# Varying an antibody against a Clostridium polyketide cyclase

The target, a polyketide cyclase from Clostridium: MYKFKNSIFIRKDINEVFNFYTDFKRFCTVWNDILSINKITEGPLTKGSKYENIIIHNGKDFKFNSEIIDIIENHRFIFSTIKYGVKVVYNYEFEVLTKGTLISFRGDVMFNDYPEDLSKDIFDVIVEEDENHLKLIKAYLESNEEIAI

The starting antibody Fv, with each chain numbered sequentially: VH: DVQLQESGPSLVKPSQTLSLTCSVTGDSITRDVWSWIRKFPGNRLEYMGYVLQDGDADYNPSLKSRISITRDTSKNQYYLDLNSVTTEDTATYYCANHSGIYWGQGTLVTVSA VL: DIVLTQSPATLSVTPGNSVSLSCRASQSIGIFLHWYQQKSHESPRLLIKFANELESGIPSRFSGSGSGTDFTLSINSVETEDFGMYFCQQVLTPPFTFGGGTKLEIK

Structure prediction before any mutation:
């Protein structure tokens, strides 16, 4: 199992930032390659809610599942993804600082039936992609575009 | 393994500027929020302020325009400047990350004529 | 500013006994409270984050509880290395103020 962490400061109120993350369809659409996101489970977003995501990867459609692991209002949001036998658990913690919200992130990456050297290469790609996603989310939220309270 | 080390003078005269350096090893200072905290004689702790991942800073209102926290990403260091000090600024000064996991060893600064 | 009041100021205990330390906030801070230990000539050491989450590497005899305005740090079966100062810190809103501390000393 591989682990990584990061943090980013978003100059928006914590309720706006947290509500964006827990508006999971909007959160996932910040990525340029998303084709669709569908909630599989009934009812409002809660622990155990499941989603099917479809993206474009190497010029073709690729499907993966997401599951909500934990939600604590304005403090914690944890979800997991499984793609190509690689499970990633994304742990976001939210805190108020002057003029905005600090997000502290931890990721756990688990490989099933992968050689060690290939696992390391995939892990390095995941880390770089997550850093880019954090920057995109910051840019989206700070642009004031379609941000609802 | 992340480590923090304070450095600077141990004695400063009243009305001068107190200037301290925190050297960080084991992680980039652009990846966290970094703080200055001081402990007065009598065990009272005061949160002084922090510098964000983009270099912007915010300060305890009690220190107002006397305080400046800056950084140099090429040296992986961040700094405290406290202007117009008095004997009431005598304290042990700590650098720490915002979450409170990593702390420097602390440096005692005495303000005396 | 949010004022944190720690009680008692000093707590004397025989090793092997259990203790509880109190921190009270002047207004609700939800779960946004940290607990630190500071021994003589050492830096503060984070014990508990967000009221009840034990920090990695901290012995399981330490635990935290509470929310809102009333918080407790518990130490089951105090060991000789546990003597020193204990501080709470609110982390809800700047400035991130500290309590006045509780000194834990040998009886």
């Amino acid at each position: 199992m591989y682990k990584f962490k990061n943090s980013i400061f978003i100059r928006k109120d914590i309720n706006e930032v947290f509500n964006f993350y827990t508006d999971f369809k909007r959160f996932c659409t910040v990525w340029n390659d998303i084709l669709s996101i569908n909630k599989i489970t009934e009812g409002p977003l809660t622990k155990g809610s499941k989603y099917e995501n479809i993206i474009i990867h190497n010029g073709k459609d690729f499907k993966f599942n997401s599951e909500i692991i934990d939600i604590i209002e304005n403090h914690r949001f944890i979800f997991s993804t499984i793609k190509y036998g690689v499970k990633v658990v994304y742990n976001y913690e939210f805190e108020v600082l002057t003029k905005g919200t600090l997000i502290s992130f931890r990721g756990d990456v688990m490989f099933n039936d992968y050689p060690e050297d290939l696992s390391k290469d995939i892990f390095d790609v995941i880390v770089e992609e997550d850093e880019n996603h954090l920057k995109l989310i910051k840019a989206y939220l700070e642009s004031n575009e379609e941000i609802a309270i | 393994d992340v480590q923090l080390q304070e450095s600077g003078p141990s004695l400063v005269k009243p009305s001068q500027t107190l200037s301290l350096t925190c050297s960080v090893t084991g992680d980039s200072i652009t990846r966290d929020v970094w703080s200055w905290i001081r402990k007065f004689p009598g065990n009272r702790l005061e949160y002084m302020g922090y510098v964000l991942q983009d270099g912007d800073a915010d300060y305890n209102p009690s220190l107002k325009s006397r305080i400046s926290i800056t950084r140099d990403t090429s040296k992986n260091q961040y700094y405290l400047d406290l202007n117009s000090v008095t004997t009431e600024d005598t304290a042990t000064y700590y650098c720490a990350n915002h979450s409170g996991i990593y702390w420097g060893q602390g440096t005692l600064v005495t303000v005396s004529a | 500013d949010i004022v944190l009041t720690q009680s008692p100021a000093t707590l004397s205990v025989t090793p092997g006994n259990s203790v509880s330390l109190s921190c009270r906030a002047s207004q609700s801070i939800g779960i946004f409270l940290h607990w630190y230990q500071q021994k003589s000539h050492e830096s503060p050491r984070l014990l508990i984050k967000f009221a009840n989450e034990l920090e990695s590497g901290i012995p399981s005899r330490f635990s935290g509880s509470g929310s809102g305005t009333d918080f407790t740090l518990s130490i089951n079966s105090v060991e000789t290395e546990d003597f020193g100062m204990y501080f709470c810190q609110q982390v809800l809103t700047p400035p991130f103020t500290f309590g006045g501390g509780t000194k834990l000393e040998i009886k």

Every structure and binding outcome here comes from prediction, and none has been measured.

Design 1. The first design pairs VH R31→G in CDR-H1 with VL P94→S in CDR-L3. VH R31 hydrogen-bonds through its backbone to target S7, and VL P94 rests against target L97 and T98. Predicted binding shows no real change, and the starting design remains the incumbent. Glycine keeps the bond to S7, which needs no side chain, while serine only grazes T98. Neither original side chain seems essential, though the two effects could be offsetting each other.

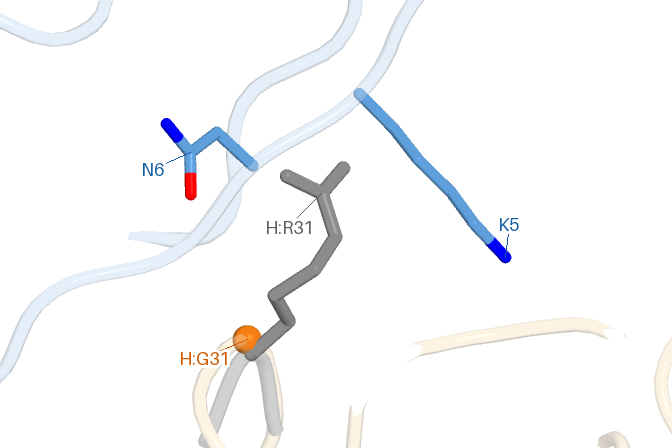
VH R31→G near target K5 and N6, with the old side chain in gray, the new one in orange and target residues in blue. Throughout, dashed lines are the polar contacts of just the one model drawn; the text counts only contacts that most of the models share.

Design 2. VH D58→G removes a CDR-H2 side chain that lies against T98, in a target loop. The substitution sharply lowers predicted affinity and is dropped. The model no longer places the antibody with confidence, so there are no new contacts to read. Lost support for the target loop could be responsible, as could the flexibility glycine brings to CDR-H2.

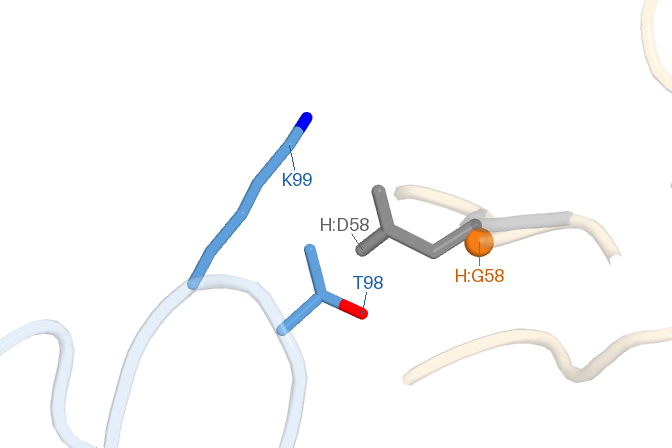
VH D58→G with target T98 and K99.

Design 3. VH D56→N replaces a CDR-H2 aspartate that forms a salt bridge with target R11. The modelled association weakens, and the incumbent stays. Asparagine makes no lasting contact with the target. It is almost the same size as aspartate but neutral, which suggests that the negative charge is what holds the arginine.

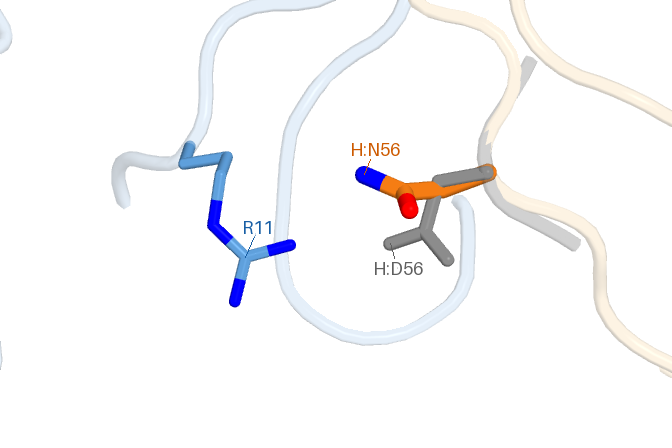
VH D56→N with target R11.

Design 4. VH H98→Q alters a CDR-H3 histidine that hydrogen-bonds to target E95 and packs against target L102. The predicted binding call is far weaker than the incumbent's, and the histidine is kept. No reliable arrangement of the complex emerges. Glutamine can also donate a hydrogen bond, so the site may need the flat, compact ring, which can serve a polar and a nonpolar neighbor at once.

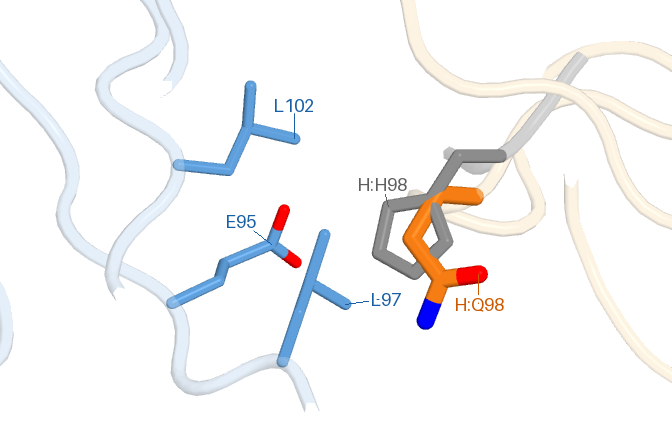
VH H98→Q with target E95, L97 and L102.

Design 5. VH I101→D in CDR-H3 comes with VL V91→N in CDR-L3, at positions where neither old residue touches the target consistently. Predicted binding moves upward, and this design becomes the incumbent. VL N91 hydrogen-bonds to target E95, and VH D101 just reaches target K5. Meanwhile, VH H98 stops packing on target L102, and VL F50 on E95. An amide plausibly suits the glutamate better than valine does, and an acid complements the lysine, but neither substitution can be credited alone.

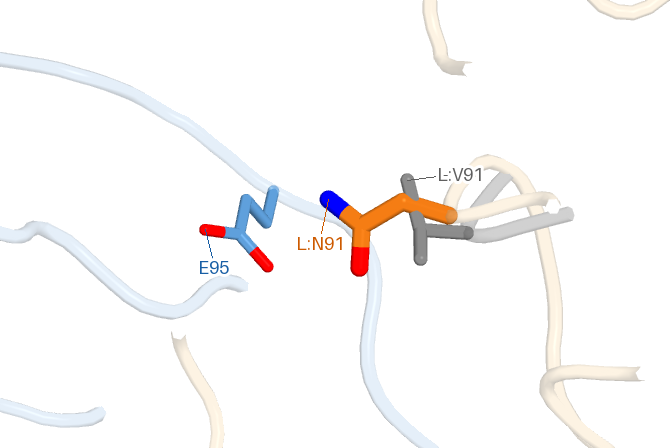
VL V91→N with target E95.

Design 6. VL P95→F changes a CDR-L3 proline that has no stable contact with the target. Introducing the phenylalanine raises predicted affinity, making this the new incumbent. The ring only brushes target T98, and VL I31 loses its packing on target H75, so the contacts do not explain the gain. Replacing proline may let the loop settle differently.

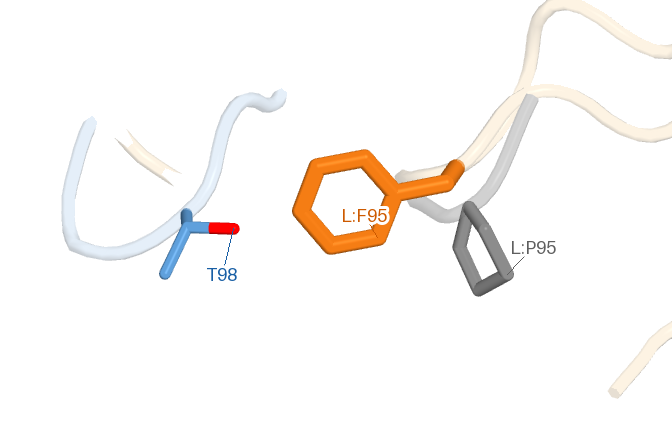
VL P95→F with target T98.

Design 7. VL L92→G is combined with VL F95→P, which restores the original proline. In the incumbent, these CDR-L3 residues lightly touch target V96 and T98, respectively. The predicted association deteriorates, and both substitutions are discarded. The glycine still skims V96, while the proline has no lasting contact. Nearby, VL F32 shifts from target H75 to E95, VL I31 and F50 regain their earlier packing, and VL P94 leaves target L97. The loss agrees with design 6 in favoring phenylalanine, although the glycine may contribute.

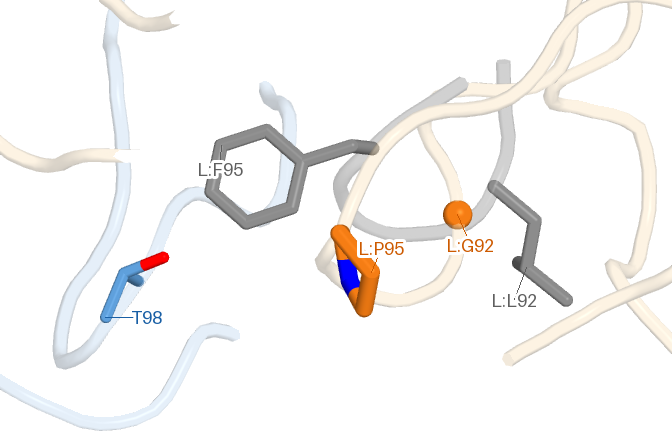
VL L92→G and VL F95→P with target T98.

Design 8. VH Q53→V replaces a CDR-H2 glutamine that hydrogen-bonds to S7 and packs against I8, both on a target strand. Binding is predicted to be much weaker, so the incumbent stands. The model cannot settle on a bound position. Valine is shorter, branched and without a polar tip, so it probably can neither reach along the strand nor satisfy the serine.

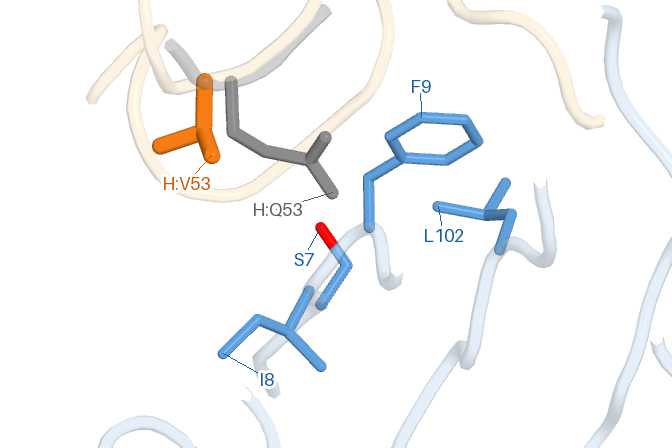
VH Q53→V with target S7, I8, F9 and L102.

Design 9. VH Y50→T shrinks a CDR-H2 tyrosine that packs on target L97 and hydrogen-bonds to the backbone and side chain of target T98. The direction of predicted binding is downward, and the tyrosine stays. Threonine makes no steady contact, and VH D58 takes over the interactions with L97 and T98. However, VH R31 loses its bond to target S7, and VL F96 comes off L97. Threonine appears too short for this site, and the aspartate seems an incomplete stand-in.

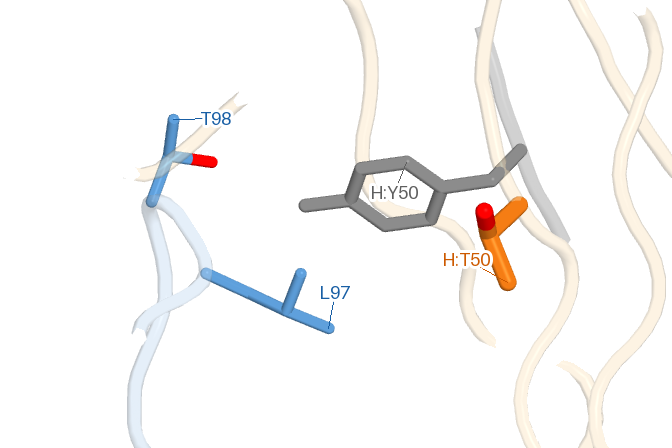
VH Y50→T with target L97 and T98.

Design 10. VH H98→D returns to the CDR-H3 histidine, which now hydrogen-bonds to target E95 and packs against both E95 and L97. Aspartate greatly lowers predicted affinity and is not carried forward. No trustworthy complex is found. An acid beside E95 would be expected to repel it, but neutral glutamine also fares badly, so losing the ring is probably part of the cost.

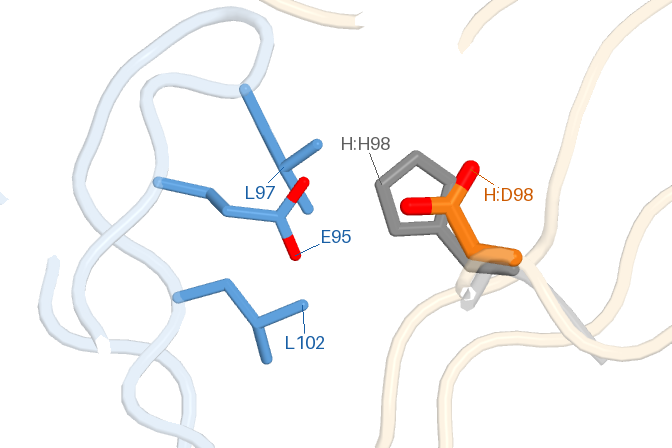
VH H98→D, laid onto the earlier design's pose, with target E95, L97 and L102.

Design 11. VH L52→M in CDR-H2 is paired with VH Y102→F in CDR-H3. The leucine packs on target F9, and the tyrosine grazes target K5. The modelled association seems to weaken, leaving the incumbent in place. Methionine keeps F9 and reaches target L97, VH D56 gains a salt bridge to target K99, and phenylalanine loses touch with K5. These mostly added contacts do not account for the decline, and either substitution could be its source.

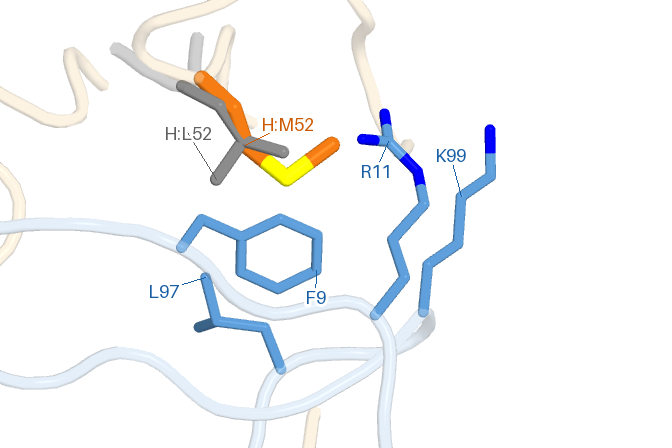
VH L52→M with target F9, R11, L97 and K99.

Design 12. VH D56→Y puts an aromatic ring in place of the aspartate paired with target R11. The predicted call is weaker relative to the incumbent, which is retained. Tyrosine makes only glancing contact with R11, and a new hydrogen bond from VH D58 to target T98 does not appear to compensate. As with asparagine, the likely cause is the missing charge.

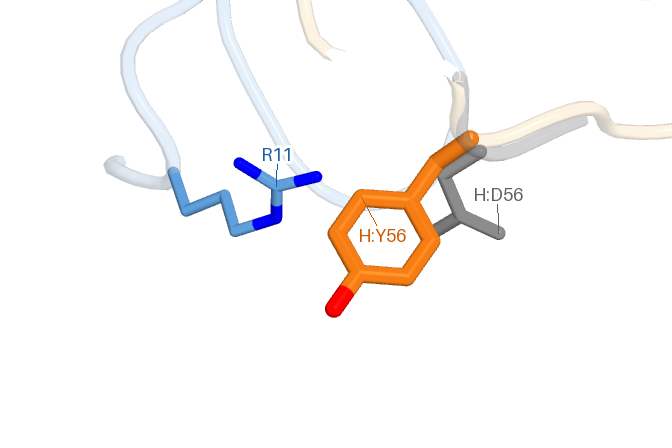
VH D56→Y with target R11.

Design 13. VH Y50→F removes only the hydroxyl from the tyrosine that packs on target L97 and hydrogen-bonds to target T98. Predicted binding goes down, and the substitution is set aside. The ring still sits on L97, but its hydrogen bonds are gone, and VH D58 bonds to T98 instead. The hydroxyl therefore seems to contribute something beyond the ring's packing.

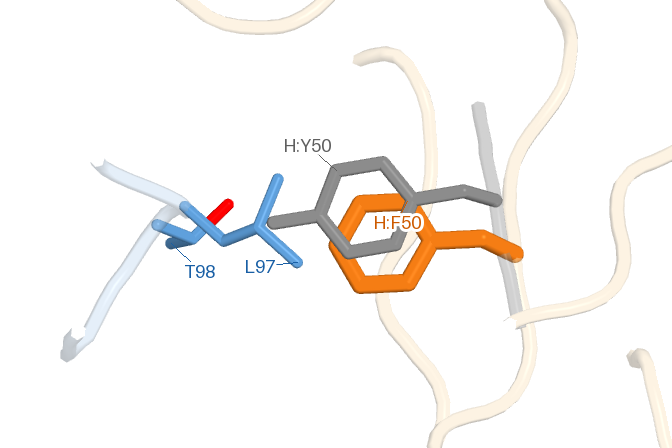
VH Y50→F with target L97 and T98.

Design 14. VH Y50→N offers a small amide in place of the same tyrosine and its contacts with target L97 and T98. This lowers predicted affinity by a wide margin, and the incumbent holds. Asparagine does not engage the target, though VL I31 regains its packing on target H75. Polarity without the ring's reach and bulk appears insufficient. Threonine's milder loss may reflect the help from VH D58, which is absent here.

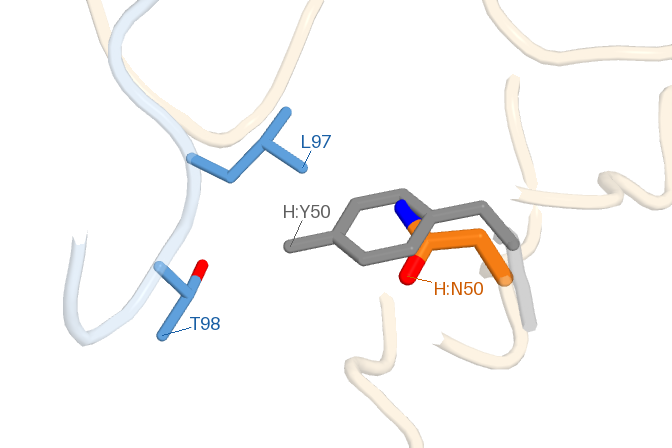
VH Y50→N with target L97 and T98.

Design 15. VH R31→Q revisits the CDR-H1 residue whose backbone bonds to target S7. The predicted association seems to hold, and with no clear gain the incumbent keeps its arginine. The backbone bond survives. Elsewhere, VH D56 and D58 form salt bridges with target K99, while VL K49 loses one with target E93. Together with design 1, this suggests that the position works mainly through its backbone.

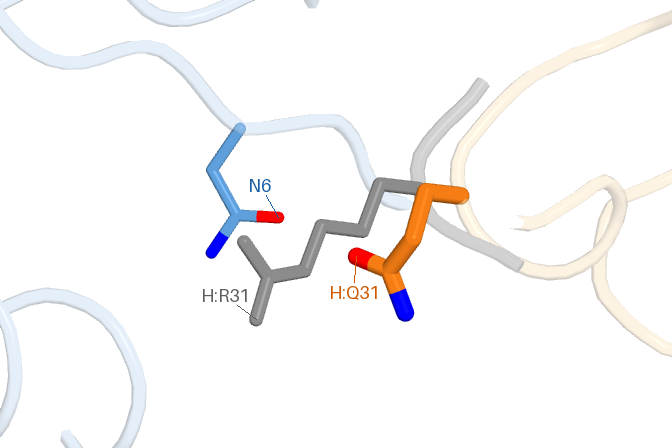
VH R31→Q with target N6.

Design 16. VL F96→Y adds a hydroxyl to a CDR-L3 ring that packs on target L97. The predicted call improves, and this design takes over as incumbent. The tyrosine hydrogen-bonds to target E95 in place of the L97 packing, and VL N91 gives up its own bond to that glutamate. VH D58 also gains a salt bridge with target K99. The tyrosine may be a better-placed donor for E95, though the added salt bridge could share in the gain.

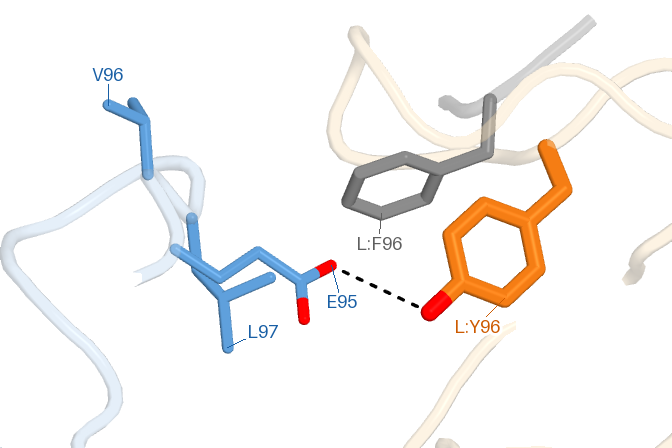
VL F96→Y with target E95, V96 and L97.

Design 17. VH Y50→S comes with VL E53→Q in CDR-L2. In this incumbent, the tyrosine packs on target L97 and the glutamate forms a salt bridge with target R76. Predicted binding falls steeply, and neither substitution is kept. Serine has no stable contact, and glutamine holds R76 by a hydrogen bond only. VH Q53, A57 and D58 pick up hydrogen bonds to the target, but VH D58 loses its salt bridge to target K99 and VL Y96 its bond to target E95. The earlier results at VH 50 make the serine a likely cause, although the lost charge may add to it.

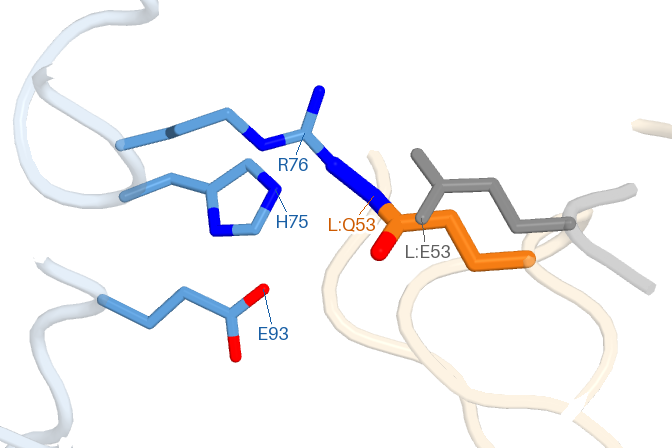
VL E53→Q with target H75, R76 and E93.

The best design overall is design 16, which carries VH I101→D, VL V91→N, VL P95→F and VL F96→Y. Its interface is modelled with confidence, and it is predicted to bind far better than the starting antibody.

Its sequence: VH: DVQLQESGPSLVKPSQTLSLTCSVTGDSITRDVWSWIRKFPGNRLEYMGYVLQDGDADYNPSLKSRISITRDTSKNQYYLDLNSVTTEDTATYYCANHSGDYWGQGTLVTVSA VL: DIVLTQSPATLSVTPGNSVSLSCRASQSIGIFLHWYQQKSHESPRLLIKFANELESGIPSRFSGSGSGTDFTLSINSVETEDFGMYFCQQNLTPFYTFGGGTKLEIK

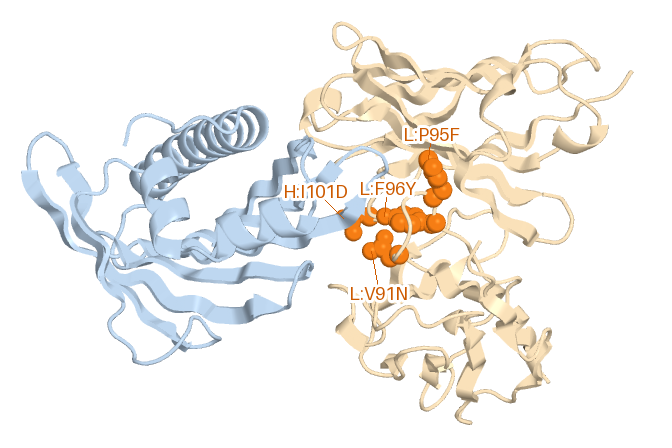
The whole final complex, with the target in pale blue, the binder in pale orange and side chains that differ from the start as orange spheres.

Against this target, the predictions favor a binder that covers the nonpolar strand residues F9, L97 and L102 and complements the charges around them. VH L52, Y50 and V33, respectively, supply that cover, helped by VL P94 at L97. VH 50 does best as tyrosine, even though its hydrogen bonds to target T98 are absent from the final model. Target E95 appears to want ring-borne hydrogen-bond donors, namely histidine at VH 98 and tyrosine at VL 96. The target strand at S7 and I8 suits a long polar side chain at VH 53 and a backbone contact from VH 31. That second position tolerates other side chains, although its arginine reaches target E131 in the final model.

Around this center, the models favor aspartates at VH 54, 56 and 58, facing the target's basic loop residues R11 and K99. VL E53 pairs with target R76, VL K49 pairs with target E93, and VL F32 and F50 pack on target H75, though none of these is varied alone. Phenylalanine is preferred to proline at VL 95, and VH D101 and VL N91 are supported as a pair. The predictions argue against shrinking VH Y50 or removing its hydroxyl, replacing VH H98 with an amide or acid, neutralizing VH D56, cutting VH D58 to glycine, and putting a short nonpolar residue at VH 53.